# Pairing a minibinder with HypA

How does a small protein grip a surface that mixes exposed backbone, charge and grease? The site on the bacterial hydrogenase maturation factor HypA presents a strand rich in glutamates, interspersed with hydrophobic residues and flanked by a helix. A binder has to displace water there and make up for the hydrogen bonds that water provided.

HypA target sequence: MHEFSIALSLLEIVEQEARPYGEAKVISVRVRIGRLSGVIPDALRFAFEVASSGGRAQGASLLIEEVPVSIACNQCKKVTVMDDPFLICPHCNGSDVDLIAGRELEIKEMEIEDGDR

Starting 72-residue minibinder: QRRPRRTRRYGVWILRPEEEEEEEDEYGYGYKAEYGFYFEVEIDEDDPEAVAAAEAEYERRYEEYRARLLAQ

Folding the sequences together gives this model.
Amino acid sequence: MHEFSIALSLLEIVEQEARPYGEAKVISVRVRIGRLSGVIPDALRFAFEVASSGGRAQGASLLIEEVPVSIACNQCKKVTVMDDPFLICPHCNGSDVDLIAGRELEIKEMEIEDGDR
Amino acid sequence: QRRPRRTRRYGVWILRPEEEEEEEDEYGYGYKAEYGFYFEVEIDEDDPEAVAAAEAEYERRYEEYRARLLAQ
């Protein structure tokens, strides 16, 4: 998995979203990273710092929310947040479960400072 | 003397690996965005009530977004 490629794509989105605010700066970017995404948070932070140099997001904070694995059991209808990657319902031992969280790779929020002053 | 104004944009910008990425990996970054929804909130200062309201709106819209995806 290529954290640098992810960082570049994050920056492309963030700079595109900042454009309507003129010469605005990006102060922070909050991302949601699922535990099953394959992304290493510390590696992504480093890649973001490197990739953001010289742009609107230089110096911006990359805020990473790690999203735990959650399953919805189709047998007992319970939703469970899992500590490990076993996709088996801990209440009824059923294997008919849907993964409803844990693979996220998405931006949730960005903070943009208007520079028109 | 005034501080610049700050705006928060909330939403879902999903990063997906591109399916045909052999040569484009070197030039196209290898990921692309899919947009779910977005909205913005102007935050002049660190206003906890405004932030809490924005977080609640995000959660509500996120659940609606997920429900639409599951219905497809």
């Amino acid at each position: 998995m290529h954290e640098f490629s992810i960082a570049l794509s994050l920056l492309e989105i963030v700079e595109q979203e900042a454009r309507p605010y003129g010469e605005a700066k990006v102060i922070s970017v909050r991302v949601r990273i699922g535990r099953l995404s394959g992304v290493i948070p510390d590696a992504l932070r480093f890649a973001f710092e490197v990739a953001s140099s010289g742009g609107r997001a230089q110096g911006a904070s990359l805020l990473i929310e790690e999203v735990p694995v959650s399953i919805a059991c189709n047998q007992c209808k319970k939703v469970t947040v899992m500590d490990d990657p076993f996709l088996i319902c801990p209440h009824c031992n059923g294997s008919d479960v849907d993964l409803i969280a844990g693979r996220e790779l998405e931006i949730k929020e960005m903070e943009i400072e208007d520079g028109d002053r | 003397q005034r501080r610049p104004r700050r705006t928060r944009r909330y939403g879902v910008w999903i990063l997906r690996p591109e399916e045909e990425e052999e040569e484009e990996d070197e030039y196209g970054y290898g990921y692309k965005a899919e947009y779910g929804f977005y909205f913005e909130v102007e935050i002049d200062e660190d206003d906890p009530e405004a932030v809490a309201a924005a977080e609640a709106e995000y959660e509500r819209r996120y659940e609606e977004y997920r429900a639409r995806l599951l219905a497809q």

All structures and binding effects here are computed, and none is measured. Each round is compared with the parent sequence, the best design up to that point, and only improvements are carried forward. Target residues are marked as HypA's; all others are the binder's.

## Round 1: Y58W

Y58, in the binder's helix, rests against HypA K108. What is the verdict on Y58W?

Result: Predicted to be beneficial, and the substitution is kept. W58 touches both HypA K108 and R32, while Y62 trades its hydrogen bond to HypA R32 for packing. The larger ring probably covers more of these long side chains.

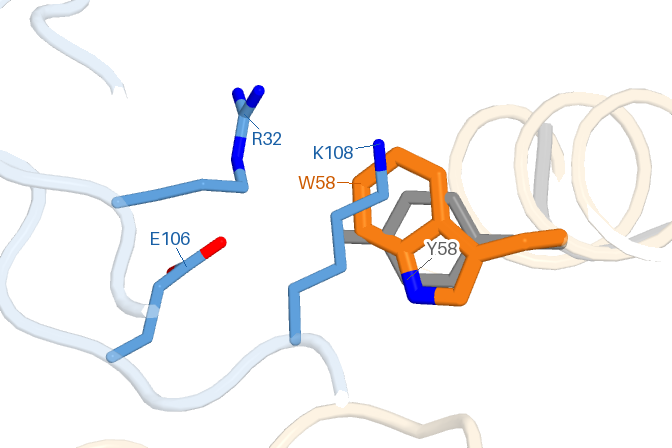
Y58W beside HypA R32, E106 and K108, with the old side chain gray, the new one orange and target residues blue. Throughout, dashed lines are the polar contacts of just the one model drawn; the description keeps to bonds found in a majority of the models.

## Round 2: R8L and R9I

On the binder's first strand, R8 forms salt bridges with HypA E109 and E111. R9 pairs with HypA E17, hydrogen-bonds to its Y21 and touches its I112. Are R8L and R9I harmful or helpful to the complex?

Result: Helpful in the model, and both join the parent sequence. L8 leans on HypA E111, and I9 packs against HypA Y21 and M110, keeping the backbone bond to the latter. Nonpolar packing may outweigh the lost salt bridges, though neither substitution can be credited alone.

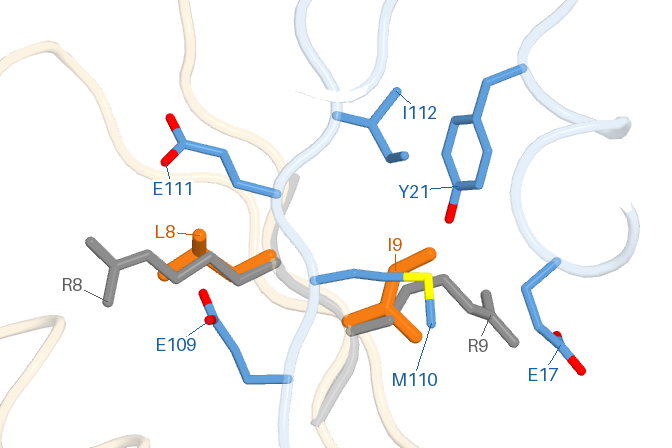
R8L and R9I with HypA E17, Y21, E109, M110, E111 and I112.

## Round 3: R6P and V12A

On the same strand, R6 forms a salt bridge with HypA E111, and V12 grazes HypA E106 and I107. What happens to binding with R6P and V12A?

Result: Predicted binding gets weaker. P6 touches HypA E111 without pairing charges, and A12 only brushes HypA I107. The lost salt bridge may matter, and both new residues are poorer strand formers.

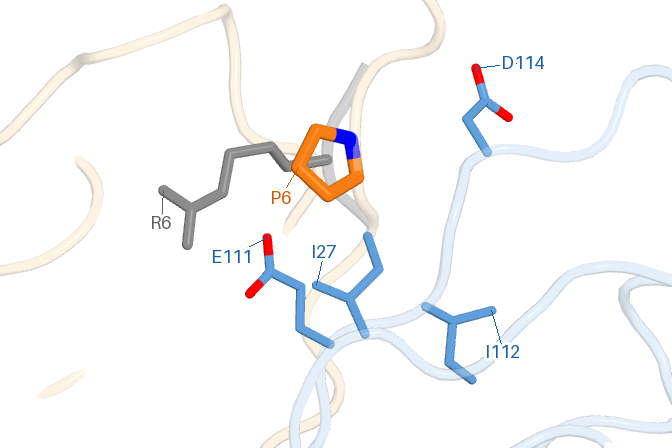
R6P with HypA I27, E111, I112 and D114.

## Round 4: L15A and E55A

First-strand L15 nestles among HypA L10, I13 and L105, while helical E55 forms a salt bridge with HypA K108. Do L15A and E55A damage binding?

Result: They do; predicted binding suffers greatly. A15 keeps its backbone bond and packing with HypA L105 but no longer reaches the target helix, and A55 has no lasting contact. Lost hydrophobic burial, the lost charge pair or both could be responsible.

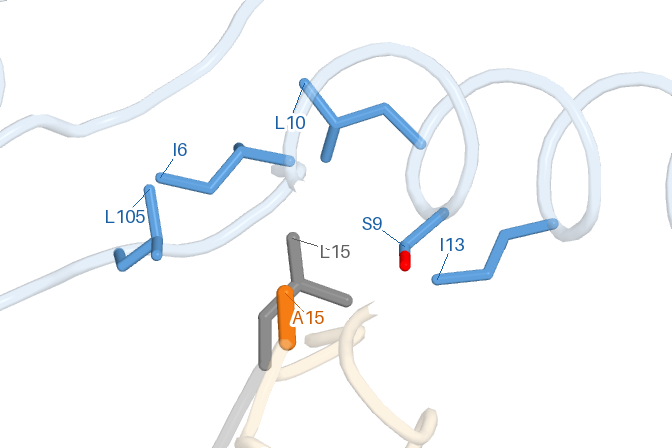
L15A with HypA I6, S9, L10, I13 and L105.

## Round 5: Y31T and A33L

On the second strand, Y31 hydrogen-bonds to HypA H2 and covers its S5, I6 and L105, while A33 touches HypA I13. What is the expected outcome of Y31T and A33L?

Result: Probably unchanged binding, so the parent sequence stays. T31 makes no steady contact, while L33 reaches HypA I13 and Q16. A gain at one position may offset a loss at the other.

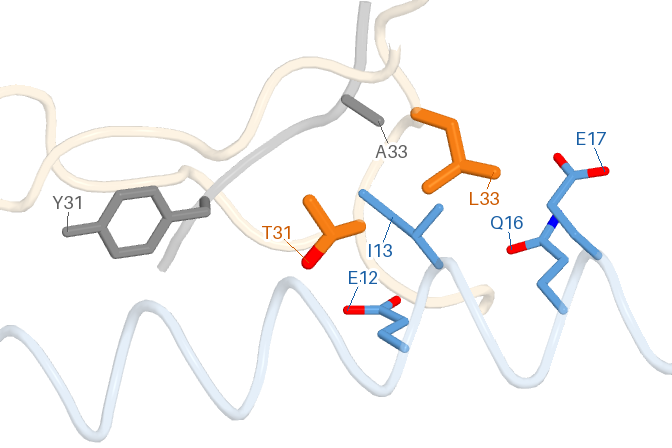
Y31T and A33L with HypA E12, I13, Q16 and E17, the old binder overlaid on the new pose.

## Round 6: V12W

V12 sits at the fringe of HypA E106 and I107. Does the V12W variant bind less or more avidly than the parent sequence?

Result: Less avidly, by prediction. W12 packs against HypA E106 and hydrogen-bonds to it, but Y62 loses both of those interactions with the same glutamate. The bulky ring appears to displace an existing partner.

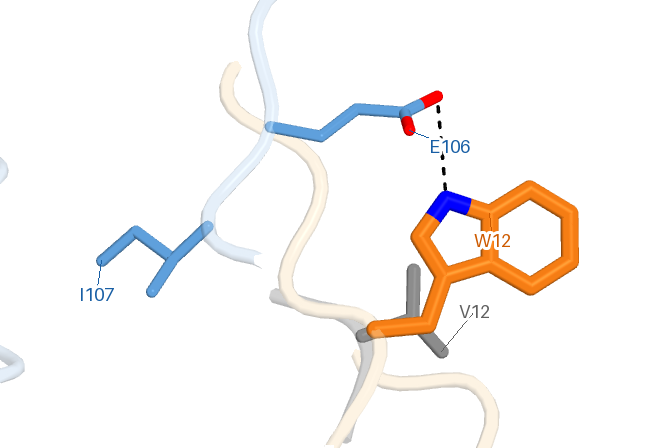
V12W with HypA E106 and I107.

## Round 7: V12K

V12K puts a positive charge where valine lightly contacts HypA E106 and I107. What is the verdict?

Result: Predicted to be strongly detrimental. No reliable bound arrangement emerges, so contacts cannot explain the loss. Since variants with alanine, tryptophan and lysine all fare worse, compact, branched valine may be supporting the strand's shape.

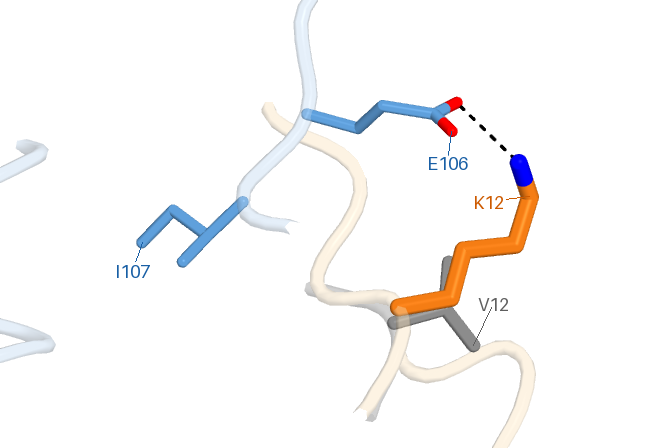
V12K with HypA E106 and I107.

## Round 8: I14Y and E40Q

First-strand I14 skims HypA L105 and E106, while second-strand E40 packs against HypA Y21 and hydrogen-bonds to it. Are I14Y and E40Q harmful or helpful?

Result: Harmful, as modelled. Y14 remains peripheral, and Q40 keeps the hydrogen bond but loses the packing. R66 also loses its bond to the backbone of HypA I100. These small losses may add up, with each substitution's share unknown.

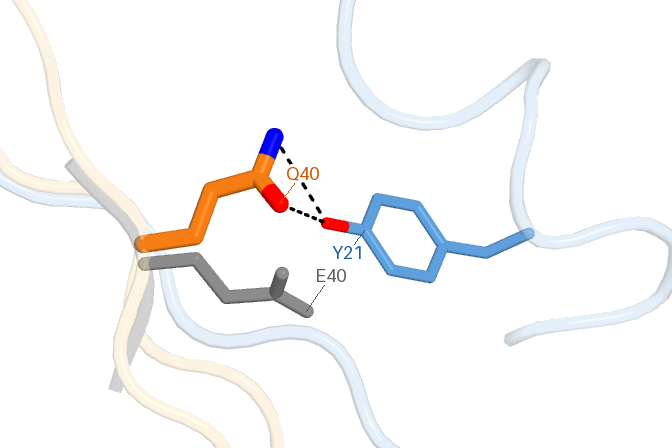
E40Q with HypA Y21.

## Round 9: Y10D

Y10, in the first strand, lies against HypA E109. What happens to binding with Y10D?

Result: Predicted binding gets much weaker, and the binder cannot be placed with confidence. A plausible reason is that aspartate removes the ring's packing and brings negative charge beside a glutamate.

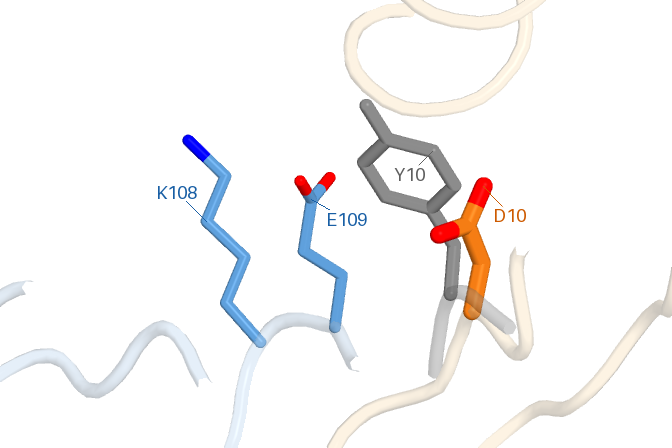
Y10D with HypA K108 and E109.

## Round 10: R6H and G11W

R6 pairs with HypA E111, and first-strand G11 makes only a backbone hydrogen bond, to HypA K108. Do R6H and G11W damage binding?

Result: They do; computed binding suffers severely. H6 replaces the salt bridge with a hydrogen bond. W11 reaches HypA E17, I107 and M110, but I9 and W13 lose their hold on that methionine, and W13 loses its bond to HypA E17. The new ring may crowd its neighbours, although R6H could contribute too.

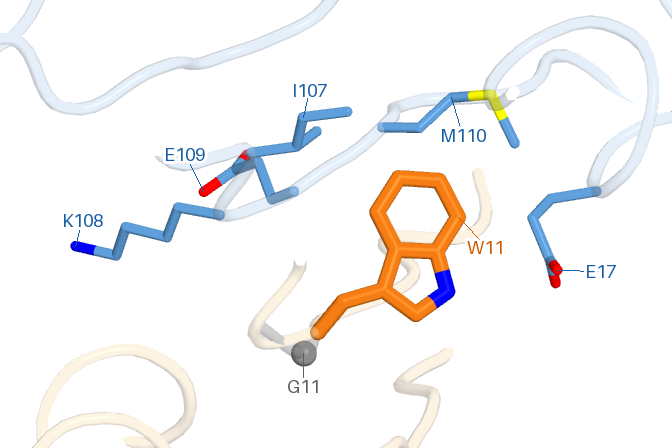
G11W with HypA E17, I107, K108, E109 and M110.

## Round 11: L15R and Y62F

L15 contacts HypA L10, I13 and L105, and helical Y62 hydrogen-bonds to HypA E106. What is the expected outcome of L15R and Y62F?

Result: Probably greatly diminished binding, with no trustworthy pose to inspect. Arginine brings charge to a hydrophobic patch, and phenylalanine lacks tyrosine's bonding hydroxyl. Either could be costly.

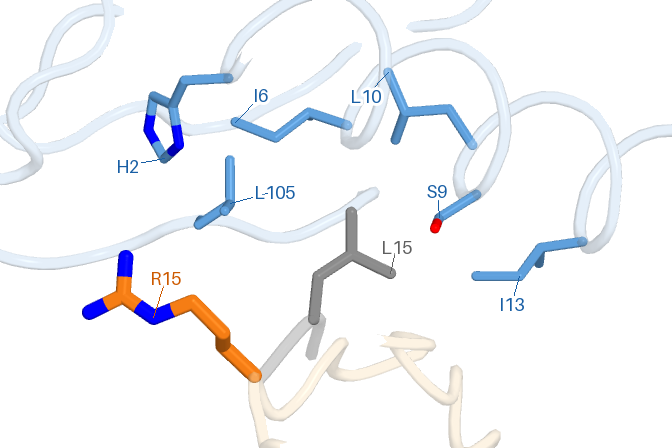
L15R with HypA H2, I6, S9, L10, I13 and L105, the variant overlaid on the earlier design's pose.

## Round 12: P4R and Y38A

Neither P4, in a loop, nor Y38, in the second strand, steadily contacts HypA. Does the variant with P4R and Y38A bind less or more avidly than the parent sequence?

Result: More avidly, by prediction, and both substitutions are kept. Neither new residue makes a steady contact, so direct interactions do not explain the gain. E55 no longer sits close to the like charge of HypA E65, which might help.

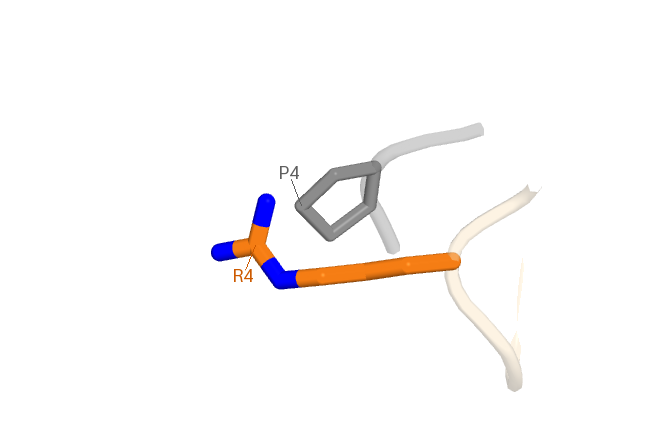
P4R, with no target residue near enough to draw.

## Round 13: T7W and I9L

First-strand T7 and I9 both pack against HypA Y21 and I112, and I9 also meets HypA M110. What is the verdict on T7W and I9L?

Result: Predicted to be detrimental. The backbone bonds survive, W7 touches HypA Y21, and L9 touches HypA E17 and M110, but neither packs against HypA I112. The original β-branched residues, which fork close to the backbone, may fit this stretch better.

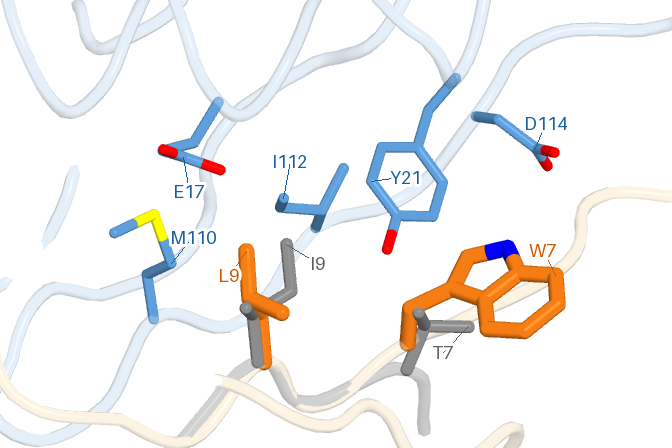
T7W and I9L with HypA E17, Y21, M110, I112 and D114.

## Round 14: Y10I and A33E

Y10 rests on HypA E109, and A33 on HypA I13. Are Y10I and A33E harmful or helpful?

Result: Very harmful in the model. I10 hardly reaches HypA K108 and E109, and E33 has no stable contact. Isoleucine probably lacks the ring's reach, while glutamate is a poor partner for a hydrophobic side chain.

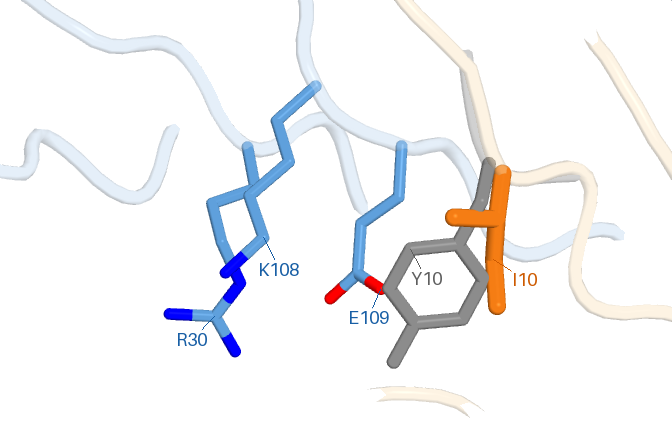
Y10I with HypA R30, K108 and E109.

## Round 15: R6V

R6 both packs against HypA E111 and pairs with its charge. What happens to binding with R6V?

Result: Predicted binding weakens. V6 keeps the packing without the salt bridge. This lone substitution suggests that the charge matters, consistent with the proline and histidine variants.

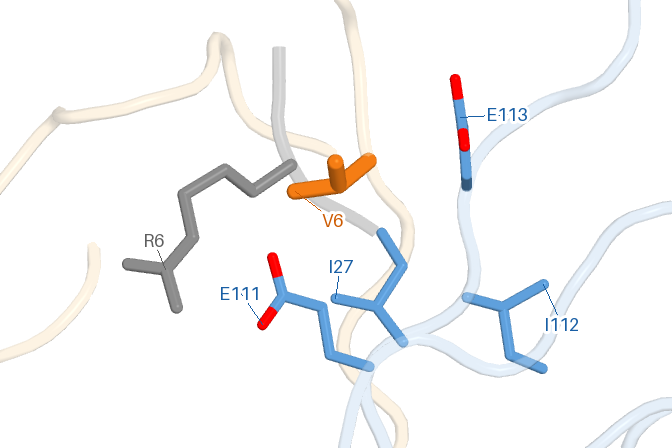
R6V with HypA I27, E111, I112 and E113.

## Round 16: L8S and I14Y

L8 leans on HypA E111, and I14 now packs against HypA E106. Do L8S and I14Y damage binding?

Result: They do; modelled binding suffers. S8 leaves HypA E111 and hydrogen-bonds to HypA E109, while Y14 keeps the same partner as isoleucine. The new bond may not repay leucine's packing, but I14Y also appears in round 8 and could be responsible.

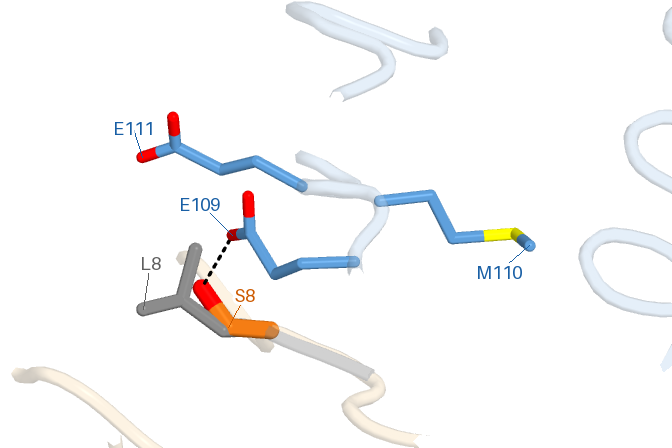
L8S with HypA E109, M110 and E111.

## Round 17: L8Y and Y31T

L8 touches HypA E111, and Y31 covers HypA H2, S5, I6 and L105. What is the expected outcome of L8Y and Y31T?

Result: Probably diminished binding. Y8 packs against HypA E109 and E111 and hydrogen-bonds to the latter, but T31 merely grazes HypA E12. Losing the Y31 ring, without the L33 that accompanies it in round 5, is a plausible cause, though L8Y is untested alone.

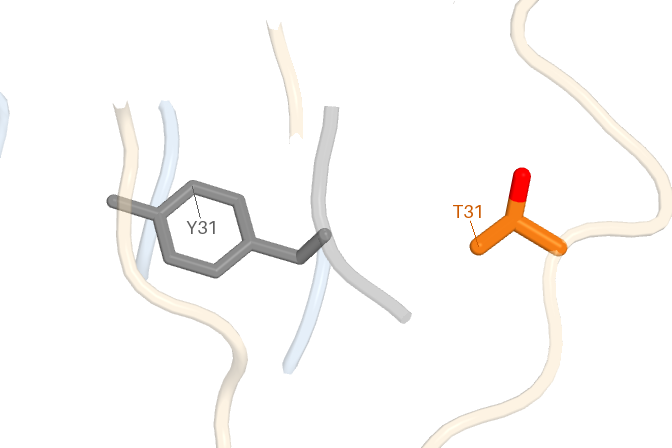
Y31T, with the old binder overlaid on the new pose and no target residue near enough to draw.

## What does HypA want from a binder?

The best design comes from round 12 and carries P4R, R8L, R9I, Y38A and Y58W. It is predicted to bind far better than the starting design, with a confidently modelled interface.

Final sequence: QRRRRRTLIYGVWILRPEEEEEEEDEYGYGYKAEYGFAFEVEIDEDDPEAVAAAEAEWERRYEEYRARLLAQ

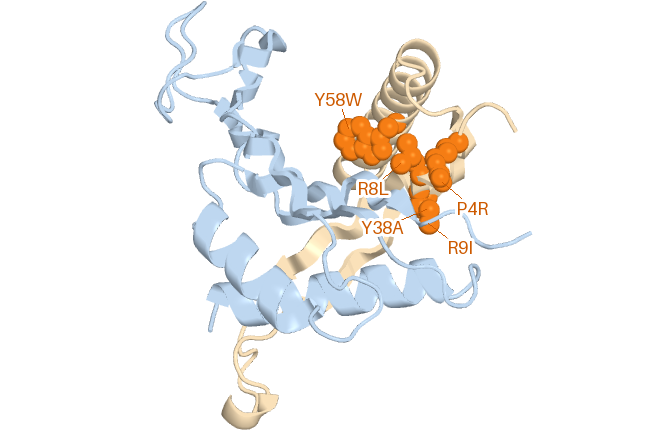
The final complex, with HypA pale blue, the binder pale orange and the side chains that differ from the start as orange spheres.

The predictions favor a binder strand that pairs with HypA's strand through backbone hydrogen bonds at binder positions 7, 9, 11, 13 and 15. Along it they favor β-branched T7 and I9, a glycine at 11 that leaves room for W13, and hydrophobic L15 against HypA L10 and L105. The alternating positions suit a positive R6, nonpolar L8, aromatic Y10 and compact V12 and I14.

Around that strand, the favored design sets Y31 and A33 against the target helix, E40 against HypA Y21, E55 and the broad W58 ring against HypA K108, and Y62 against HypA E106. The predictions argue against an acid at binder position 10, bulk or positive charge at 12, and removing the charge at 6. Less certainly, because those substitutions come in pairs, they discourage bulk at 11, a small or charged residue at 15 and an acid at 33.